# Substitutions in an antibody Fv against HycH

An arginine stood beside a row of three acidic side chains on our target, the formate hydrogenlyase maturation protein HycH. It was the landmark of a mostly helical site.

Here is the target: MDRYSQYSQPVVLFYALNQKFVDSDEDVPEQSQQVMYYSLAIGHHVGVIDCFKPILQCTYEQYKQWLDKLPESESKRKLAGLIKFGEIMIDVTHINGLALILSKNRPHFSDQECEWTDILMANFAAIQKEPAMYLMVKRKG

And here is the starting Fv: VH: QVQLQESGPGLVKPSQTLSLTCSFSGFSISTSRSGSGWIRQPSGKGLEWLAHIYSSGRIYYNPSLKSRLTISKDTSKNQVSLKITSVTAADTAVYFCAHVSLSRLIFEYWGQGTLVTVSS VL: DIQMTQSTSSLSASVGDRVTITCRASQSILDHLNWYQQKPGKAVKLLIYYAHNLASGVPSRFSGSGSGTDYTLTISSLQQEDFATYFCQQSYVASSTFGQGTKLEIK

Co-folded model of the target and the binder:
Amino acid sequence: MDRYSQYSQPVVLFYALNQKFVDSDEDVPEQSQQVMYYSLAIGHHVGVIDCFKPILQCTYEQYKQWLDKLPESESKRKLAGLIKFGEIMIDVTHINGLALILSKNRPHFSDQECEWTDILMANFAAIQKEPAMYLMVKRKG
Amino acid sequence: QVQLQESGPGLVKPSQTLSLTCSFSGFSISTSRSGSGWIRQPSGKGLEWLAHIYSSGRIYYNPSLKSRLTISKDTSKNQVSLKITSVTAADTAVYFCAHVSLSRLIFEYWGQGTLVTVSS
Amino acid sequence: DIQMTQSTSSLSASVGDRVTITCRASQSILDHLNWYQQKPGKAVKLLIYYAHNLASGVPSRFSGSGSGTDYTLTISSLQQEDFATYFCQQSYVASSTFGQGTKLEIK
Repeated sequence: MDRYSQYSQPVVLFYALNQKFVDSDEDVPEQSQQVMYYSLAIGHHVGVIDCFKPILQCTYEQYKQWLDKLPESESKRKLAGLIKFGEIMIDVTHINGLALILSKNRPHFSDQECEWTDILMANFAAIQKEPAMYLMVKRKG
Repeated sequence: QVQLQESGPGLVKPSQTLSLTCSFSGFSISTSRSGSGWIRQPSGKGLEWLAHIYSSGRIYYNPSLKSRLTISKDTSKNQVSLKITSVTAADTAVYFCAHVSLSRLIFEYWGQGTLVTVSS
Repeated sequence: DIQMTQSTSSLSASVGDRVTITCRASQSILDHLNWYQQKPGKAVKLLIYYAHNLASGVPSRFSGSGSGTDYTLTISSLQQEDFATYFCQQSYVASSTFGQGTKLEIK
């Protein structure tokens, strides 16, 4: 395992999930049921989340470079949690601060980081409309 | 000094494909942190965003029209094009092209517009 | 989609008047609200970006205010050349939307 992993770059994967499916099995899509079941049964998201397509993917180095463009704030500390813990969750309580810091600092972003910001902002808007929705961000590799 | 000029057919018959071209001068559509888009305005009505394409090639479409829209760019001609398939009278409008600032997601520069009428 | 509503479709005012035009978003857009001026036969002009910032070359009589879902464009002393239609636009998400427009008629 370790011998083969030294030839691949670590990646950061963003998933859009819905807490409503964790609390109820009614009207849950088949793919969402797999994630919900796995999360409830064993208390982690590895393996089952790979059945979902991430909304955004970047390398771990790209993630760190993106974060370095942000001023110190609670929202930056939230994103830096990926570096410390390997995963974080972004819910309705985080999105206003995150939207503000990303949009204010957008003039300093690369084209790729602007496109990632577009994806995140669309998902923040979705979380505002459906507060049971959240983002799971995981480092892999 | 940035100028945009729309070019279109003027008159299109129902069910045909509407093709529009935007020519840029004083600005390269390959410039990073930029994009080009299309907005239309039916007579006496508001503005409706249709699509934009970034210098990277990333494309965004108005979801209500996405199945009928194709946006593309030709960097050698410094042009952006829009096609709308299966047109009806509802597609009669003035069509504007505009420059999108990627840093602010705003339309900084607009063409003067070109009228397209869909009529049999 | 984030819907933008300009409840007043037209209004009349005299030169020298203070004019306000309102815009409401269907959800909070965190000041990602821009104002445009459209005159017949001319290219659309950006006036205000990010709710409060005056675009380059725009007279200081124009200003923007508001937050959250409710935004206002103000012309402090109306001039003859300000006869136009004014649109708000949200830039919170890349799938942008415009208000229906407010036509300002000068008496």

That arginine was Arg106, and the acids were Asp111, Glu115 and Asp118. I'll label antibody residues HC or LC, for heavy or light chain, and leave target residues unlabelled. Numbering runs sequentially along each chain, without an antibody scheme. Every complex was modelled, and every outcome was predicted from those models rather than measured. Each design was built on the best so far, the parent.

## 1. HC Y54S

We begin in CDR-H2, where HC Tyr54 hydrogen-bonded to Asp118. Serine was predicted to be deleterious. It made no steady contact, and HC Arg33 lost two hydrogen bonds, although contacts appeared elsewhere. Serine was probably too short to reach the acid.

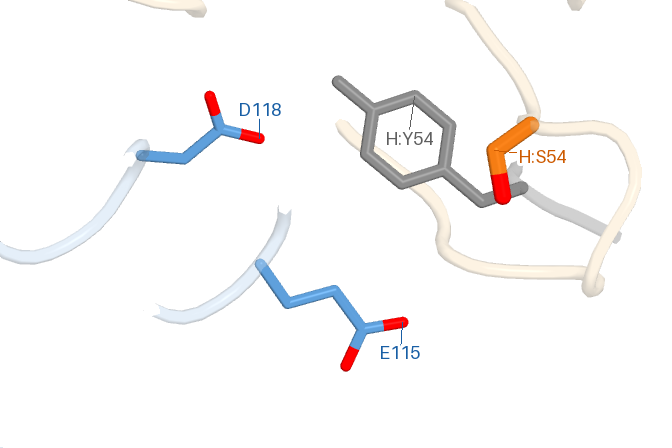
HC Y54S near Glu115 and Asp118, with the old side chain gray, the new one orange and target residues blue. The close-ups each come from a single predicted structure, whose polar contacts are dashed; the description keeps to bonds found in a majority of the models.

## 2. HC Y60H + LC Y92V

HC Tyr60 also hydrogen-bonded to Asp118, while LC Tyr92, in CDR-L3, lay against Ala99, Met121 and Ala125. With both replaced, the modelled interaction got weaker. Histidine only grazed Asp118, and valine hardly reached Met121. Lost reach at either position could account for that.

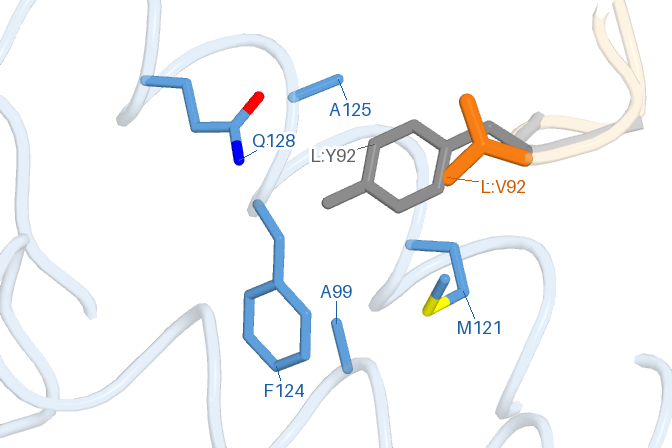
LC Y92V among Ala99, Met121 and Ala125.

## 3. HC S56W

Back in CDR-H2, little HC Ser56 made a hydrogen bond to Glu115. Tryptophan was predicted to be strongly deleterious. The antibody could not be placed reliably, so I can only suggest that the bulky ring crowded a tight, polar spot.

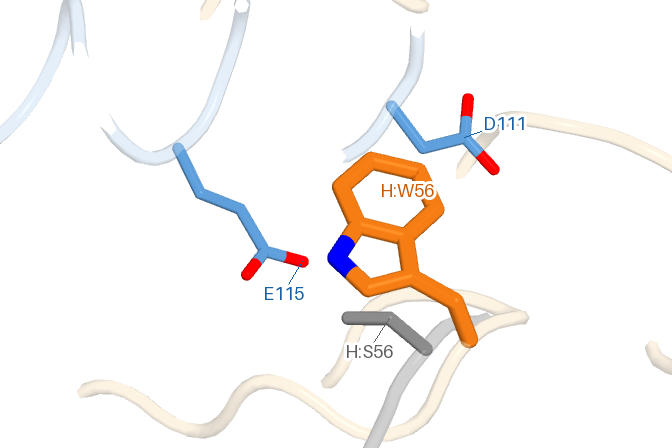
HC S56W laid onto the parent's pose, near Asp111 and Glu115.

## 4. HC R58D + HC L105Y

HC Arg58 formed a salt bridge with Glu115, and HC Leu105, in CDR-H3, rested against Arg106. The modelled interaction got much weaker. No trustworthy arrangement emerged. Aspartate facing glutamate would be expected to repel, but the larger tyrosine may also have contributed.

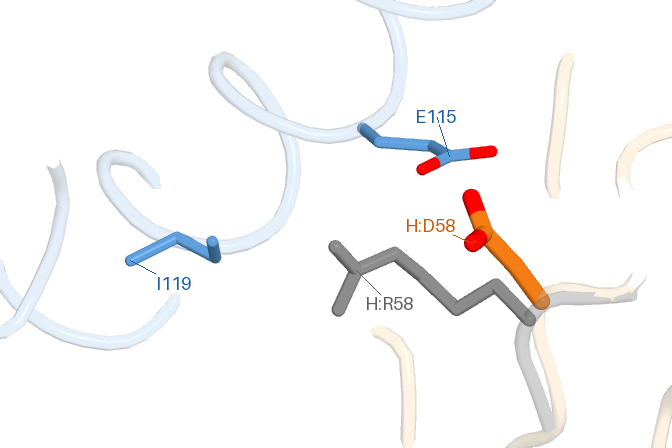
HC R58D overlaid on the parent's pose, beside Glu115 and Ile119.

## 5. HC R33V

Now to CDR-H1. HC Arg33 hydrogen-bonded to the backbones of Arg106, Pro107 and Phe109, leaned on Pro107, and bonded to Asp111 through its own backbone. Valine was predicted to be beneficial, and this design became the parent. Valine sat against Asp111, and LC Leu30 gained contact with Leu100. Perhaps the added packing outweighed the lost bonds, but the contacts offered no clear explanation.

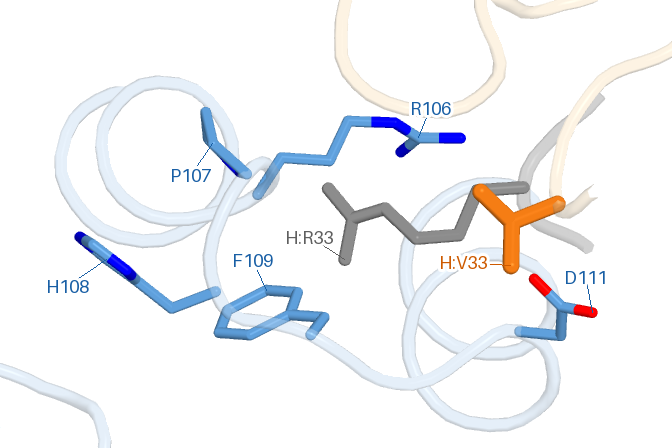
HC R33V with Arg106, Pro107, Phe109 and Asp111.

## 6. HC S56N + HC S103Q

Here two serines became amides: HC Ser56, the partner of Glu115, and HC Ser103, which touched Pro107 from CDR-H3. Together, the substitutions were predicted to be highly deleterious. The binding geometry was uncertain. Either position may need a small residue, and this pair could not tell us which.

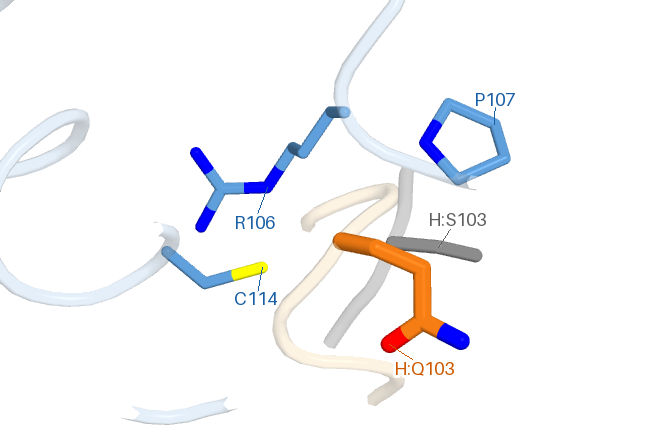
HC S103Q placed on the parent's pose, near Arg106, Pro107 and Cys114.

## 7. HC R104Y

What about HC Arg104, a CDR-H3 residue with no steady target contact? Tyrosine made the modelled interaction far weaker. There was no dependable pose to explain why. The arginine may have supported the loop's shape or supplied useful charge near the acids.

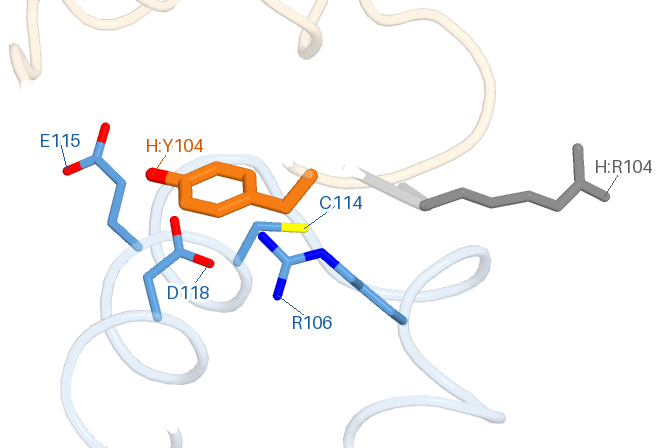
HC R104Y superimposed on the parent's pose, with Arg106, Glu115 and Asp118.

## 8. HC Y60K

In this parent, HC Tyr60 both hydrogen-bonded to Asp118 and pressed against it. Lysine was predicted to be severely deleterious. The model settled on no convincing placement. Apparently a complementary charge could not replace the rigid ring and its hydroxyl.

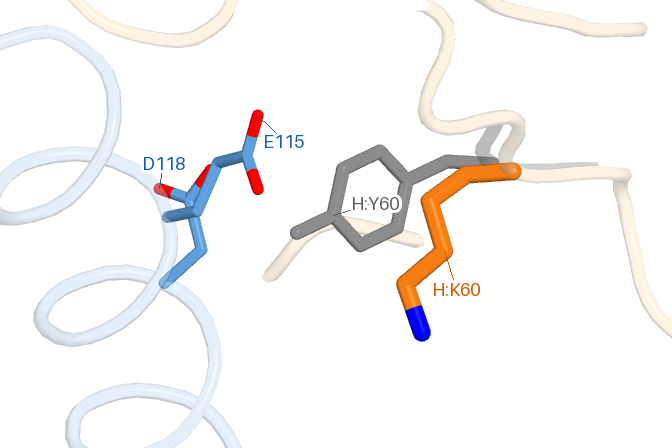
HC Y60K laid onto the parent's pose, beside Glu115 and Asp118.

## 9. HC V33R + LC H52S

HC Val33, which lay against Asp111, reverted to arginine, while LC His52, in CDR-L2 and without a steady contact, became serine. The modelled interaction got stronger, and both substitutions were carried forward.

Arginine recovered its original contacts, and HC Ser32 gained a hydrogen bond to Asp111. Notice that this design differed from the start only by LC H52S, which therefore accounted for its predicted advantage over the start. That serine had no steady contact either, so its effect was presumably indirect.

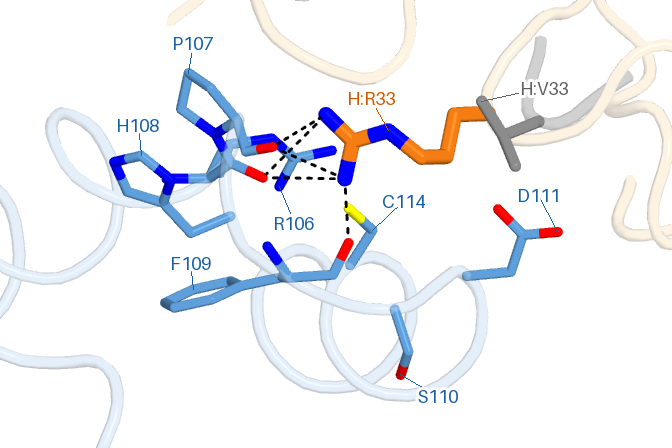
HC V33R with Arg106, Pro107, Phe109 and Asp111.

## 10. HC S56K + LC S28Y

HC Ser56 still bonded to Glu115, while LC Ser28, in CDR-L1, merely brushed Gln128. This pair was predicted to be strongly deleterious. No reliable pose was found. Every design that enlarged HC Ser56 fared badly, consistent with limited room, although only tryptophan was tried alone.

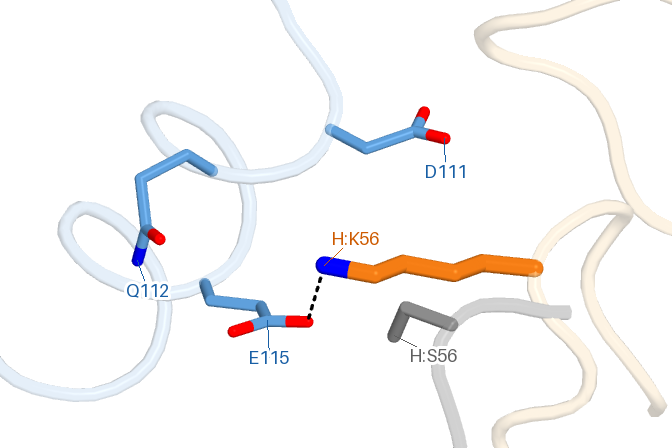
HC S56K near Asp111, Gln112 and Glu115.

## 11. HC Y54R

We return to HC Tyr54 and its hydrogen bond to Asp118. With arginine, the modelled interaction became much weaker. The new residue did form a salt bridge with Asp118 and touch Glu115, but it also approached the positive Arg106. The pose shifted, and HC Tyr60 lost its bond to Asp118, among other losses. Repulsion and rearrangement likely outweighed the bridge.

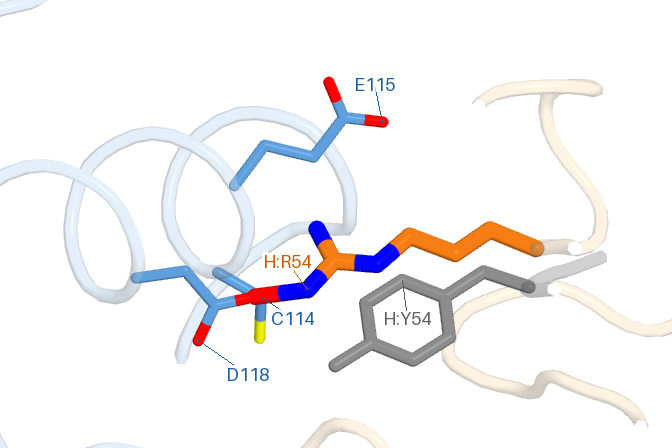
HC Y54R beside Cys114, Glu115 and Asp118.

## 12. HC R33S + LC Y92W

HC Arg33 held the backbone around Pro107, and LC Tyr92 covered Ala99, Met121 and Ala125 while hydrogen-bonding to Gln128. The prediction for this combination was strongly deleterious. Serine bonded only to Asp111, and tryptophan gained Phe124 but lost Met121 and Gln128. Since valine had been tolerated at HC position 33, I suspect the tryptophan, though neither substitution was isolated.

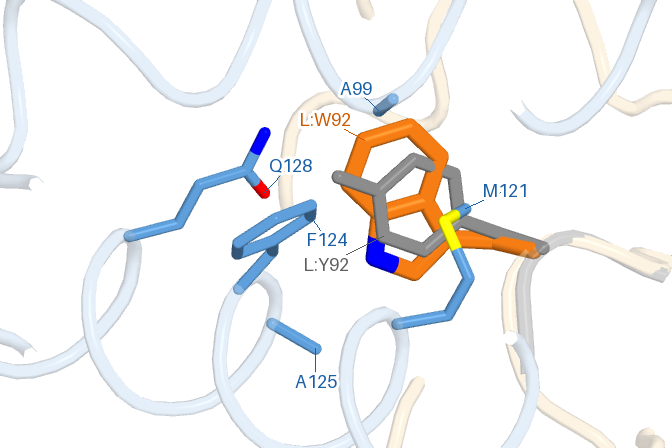
LC Y92W among Ala99, Met121, Phe124, Ala125 and Gln128.

## 13. HC S55R

HC Ser55, in CDR-H2, made only glancing contact with Asp111. Arginine was predicted to be about neutral, so the parent stayed. Both it and HC Arg33 formed salt bridges with Asp111, but two hydrogen bonds to that acid disappeared, along with some packing against Pro107. Gains and losses seemingly cancelled.

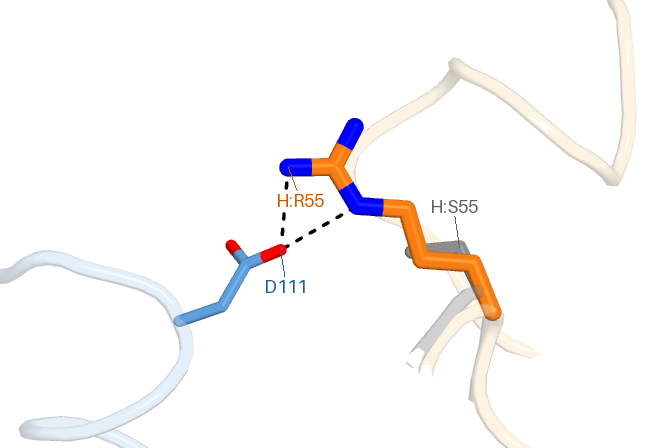
HC S55R next to Asp111.

## 14. HC R104Y + HC L105G

Of these CDR-H3 neighbours, HC Arg104 had no steady partner and HC Leu105 touched Arg106. Replacing both left the modelled interaction far weaker. The antibody adopted a different pose, with tyrosine against the target's Ser103, Arg106 and Pro107, and glycine making no lasting contact. HC R104Y alone had been strongly deleterious in design 7, so it may have sufficed here.

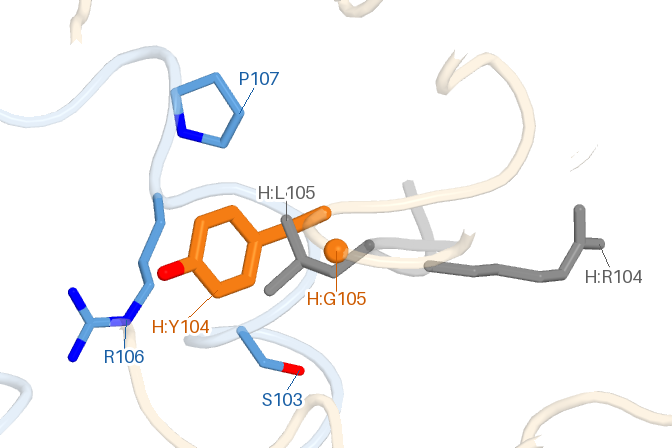
HC R104Y + HC L105G near target Ser103, Arg106 and Pro107, with the parent laid onto the new pose.

## 15. HC R58M + LC Q27H

HC Arg58 lay along Glu115, while LC Gln27, in CDR-L1, hydrogen-bonded to Gln128 and the Ala125 backbone. These substitutions were predicted to be highly deleterious. Methionine kept the packing, and histidine touched Gln128 and Lys129 without those hydrogen bonds. The cost may have come from the lost charge, the lost bonds or both.

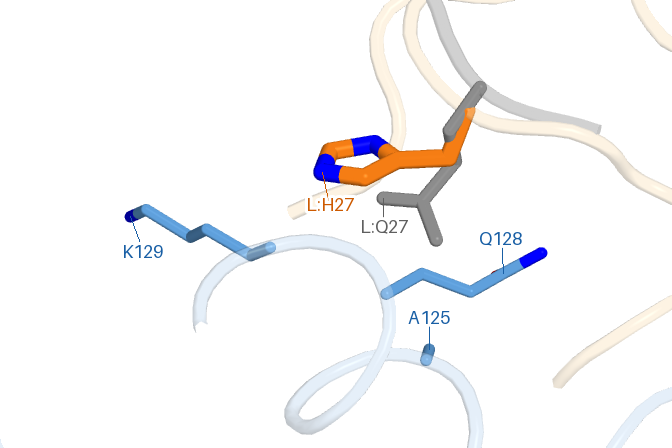
LC Q27H with Ala125, Gln128 and Lys129.

## 16. HC L105R

HC Leu105, resting against Arg106, became an arginine itself. The modelled interaction got stronger, and the substitution was kept. Arginine preserved that packing and added a salt bridge to Asp118. The bridge probably outweighed both the nearby like charge and a few lost CDR-H1 contacts.

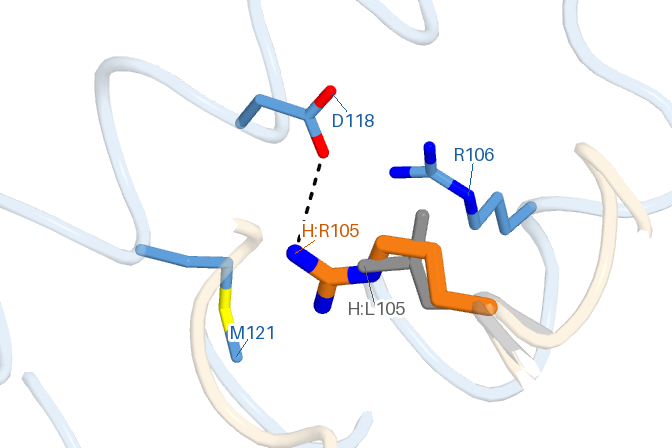
HC L105R with Arg106, Asp118 and Met121.

## The best design and what the target wanted

Design 16 was the best overall. It carried LC H52S + HC L105R, and its modelled interaction was far stronger than that of the start.

Here is its sequence: VH: QVQLQESGPGLVKPSQTLSLTCSFSGFSISTSRSGSGWIRQPSGKGLEWLAHIYSSGRIYYNPSLKSRLTISKDTSKNQVSLKITSVTAADTAVYFCAHVSLSRRIFEYWGQGTLVTVSS VL: DIQMTQSTSSLSASVGDRVTITCRASQSILDHLNWYQQKPGKAVKLLIYYASNLASGVPSRFSGSGSGTDYTLTISSLQQEDFATYFCQQSYVASSTFGQGTKLEIK

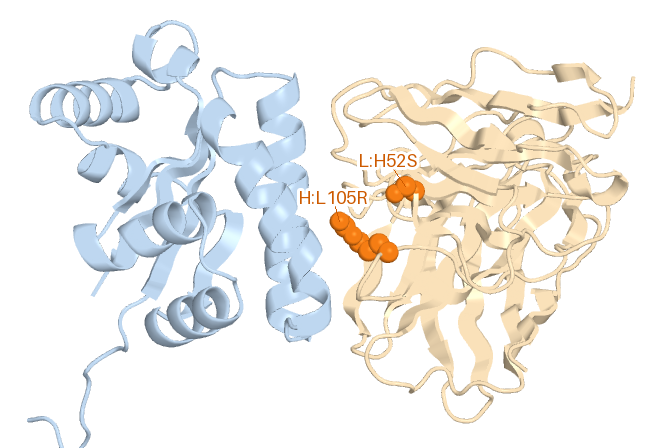
The whole final complex, with the target pale blue, the binder pale orange and side chains differing from the start as orange spheres.

So what did the predictions favor? Along the acidic row, they favored hydrogen-bond donors and well-placed positive charge: HC Tyr60 and HC Arg105 at Asp118, HC Arg58 at Glu115, and a small HC Ser56. Tyrosine was also preferred at HC position 54, though it had no steady contact in the final model. Around Arg106 and Pro107, HC Leu102 and HC Ser103 supplied contacts, while HC position 33 accepted arginine or valine.

On the LC side, the favored designs kept LC Tyr92 on the nonpolar patch of Ala99, Met121 and Ala125, with LC Leu30 against Leu100. Polar LC Gln27 and LC His32 bonded to the target's Gln128 and Ser103, respectively, and serine outranked histidine at LC position 52.

The predictions argued against bulk at HC position 56, tyrosine in place of HC Arg104, and trading the CDR-H2 tyrosines for positive charges. They favored an added salt bridge where it also preserved the pose and that position's existing packing.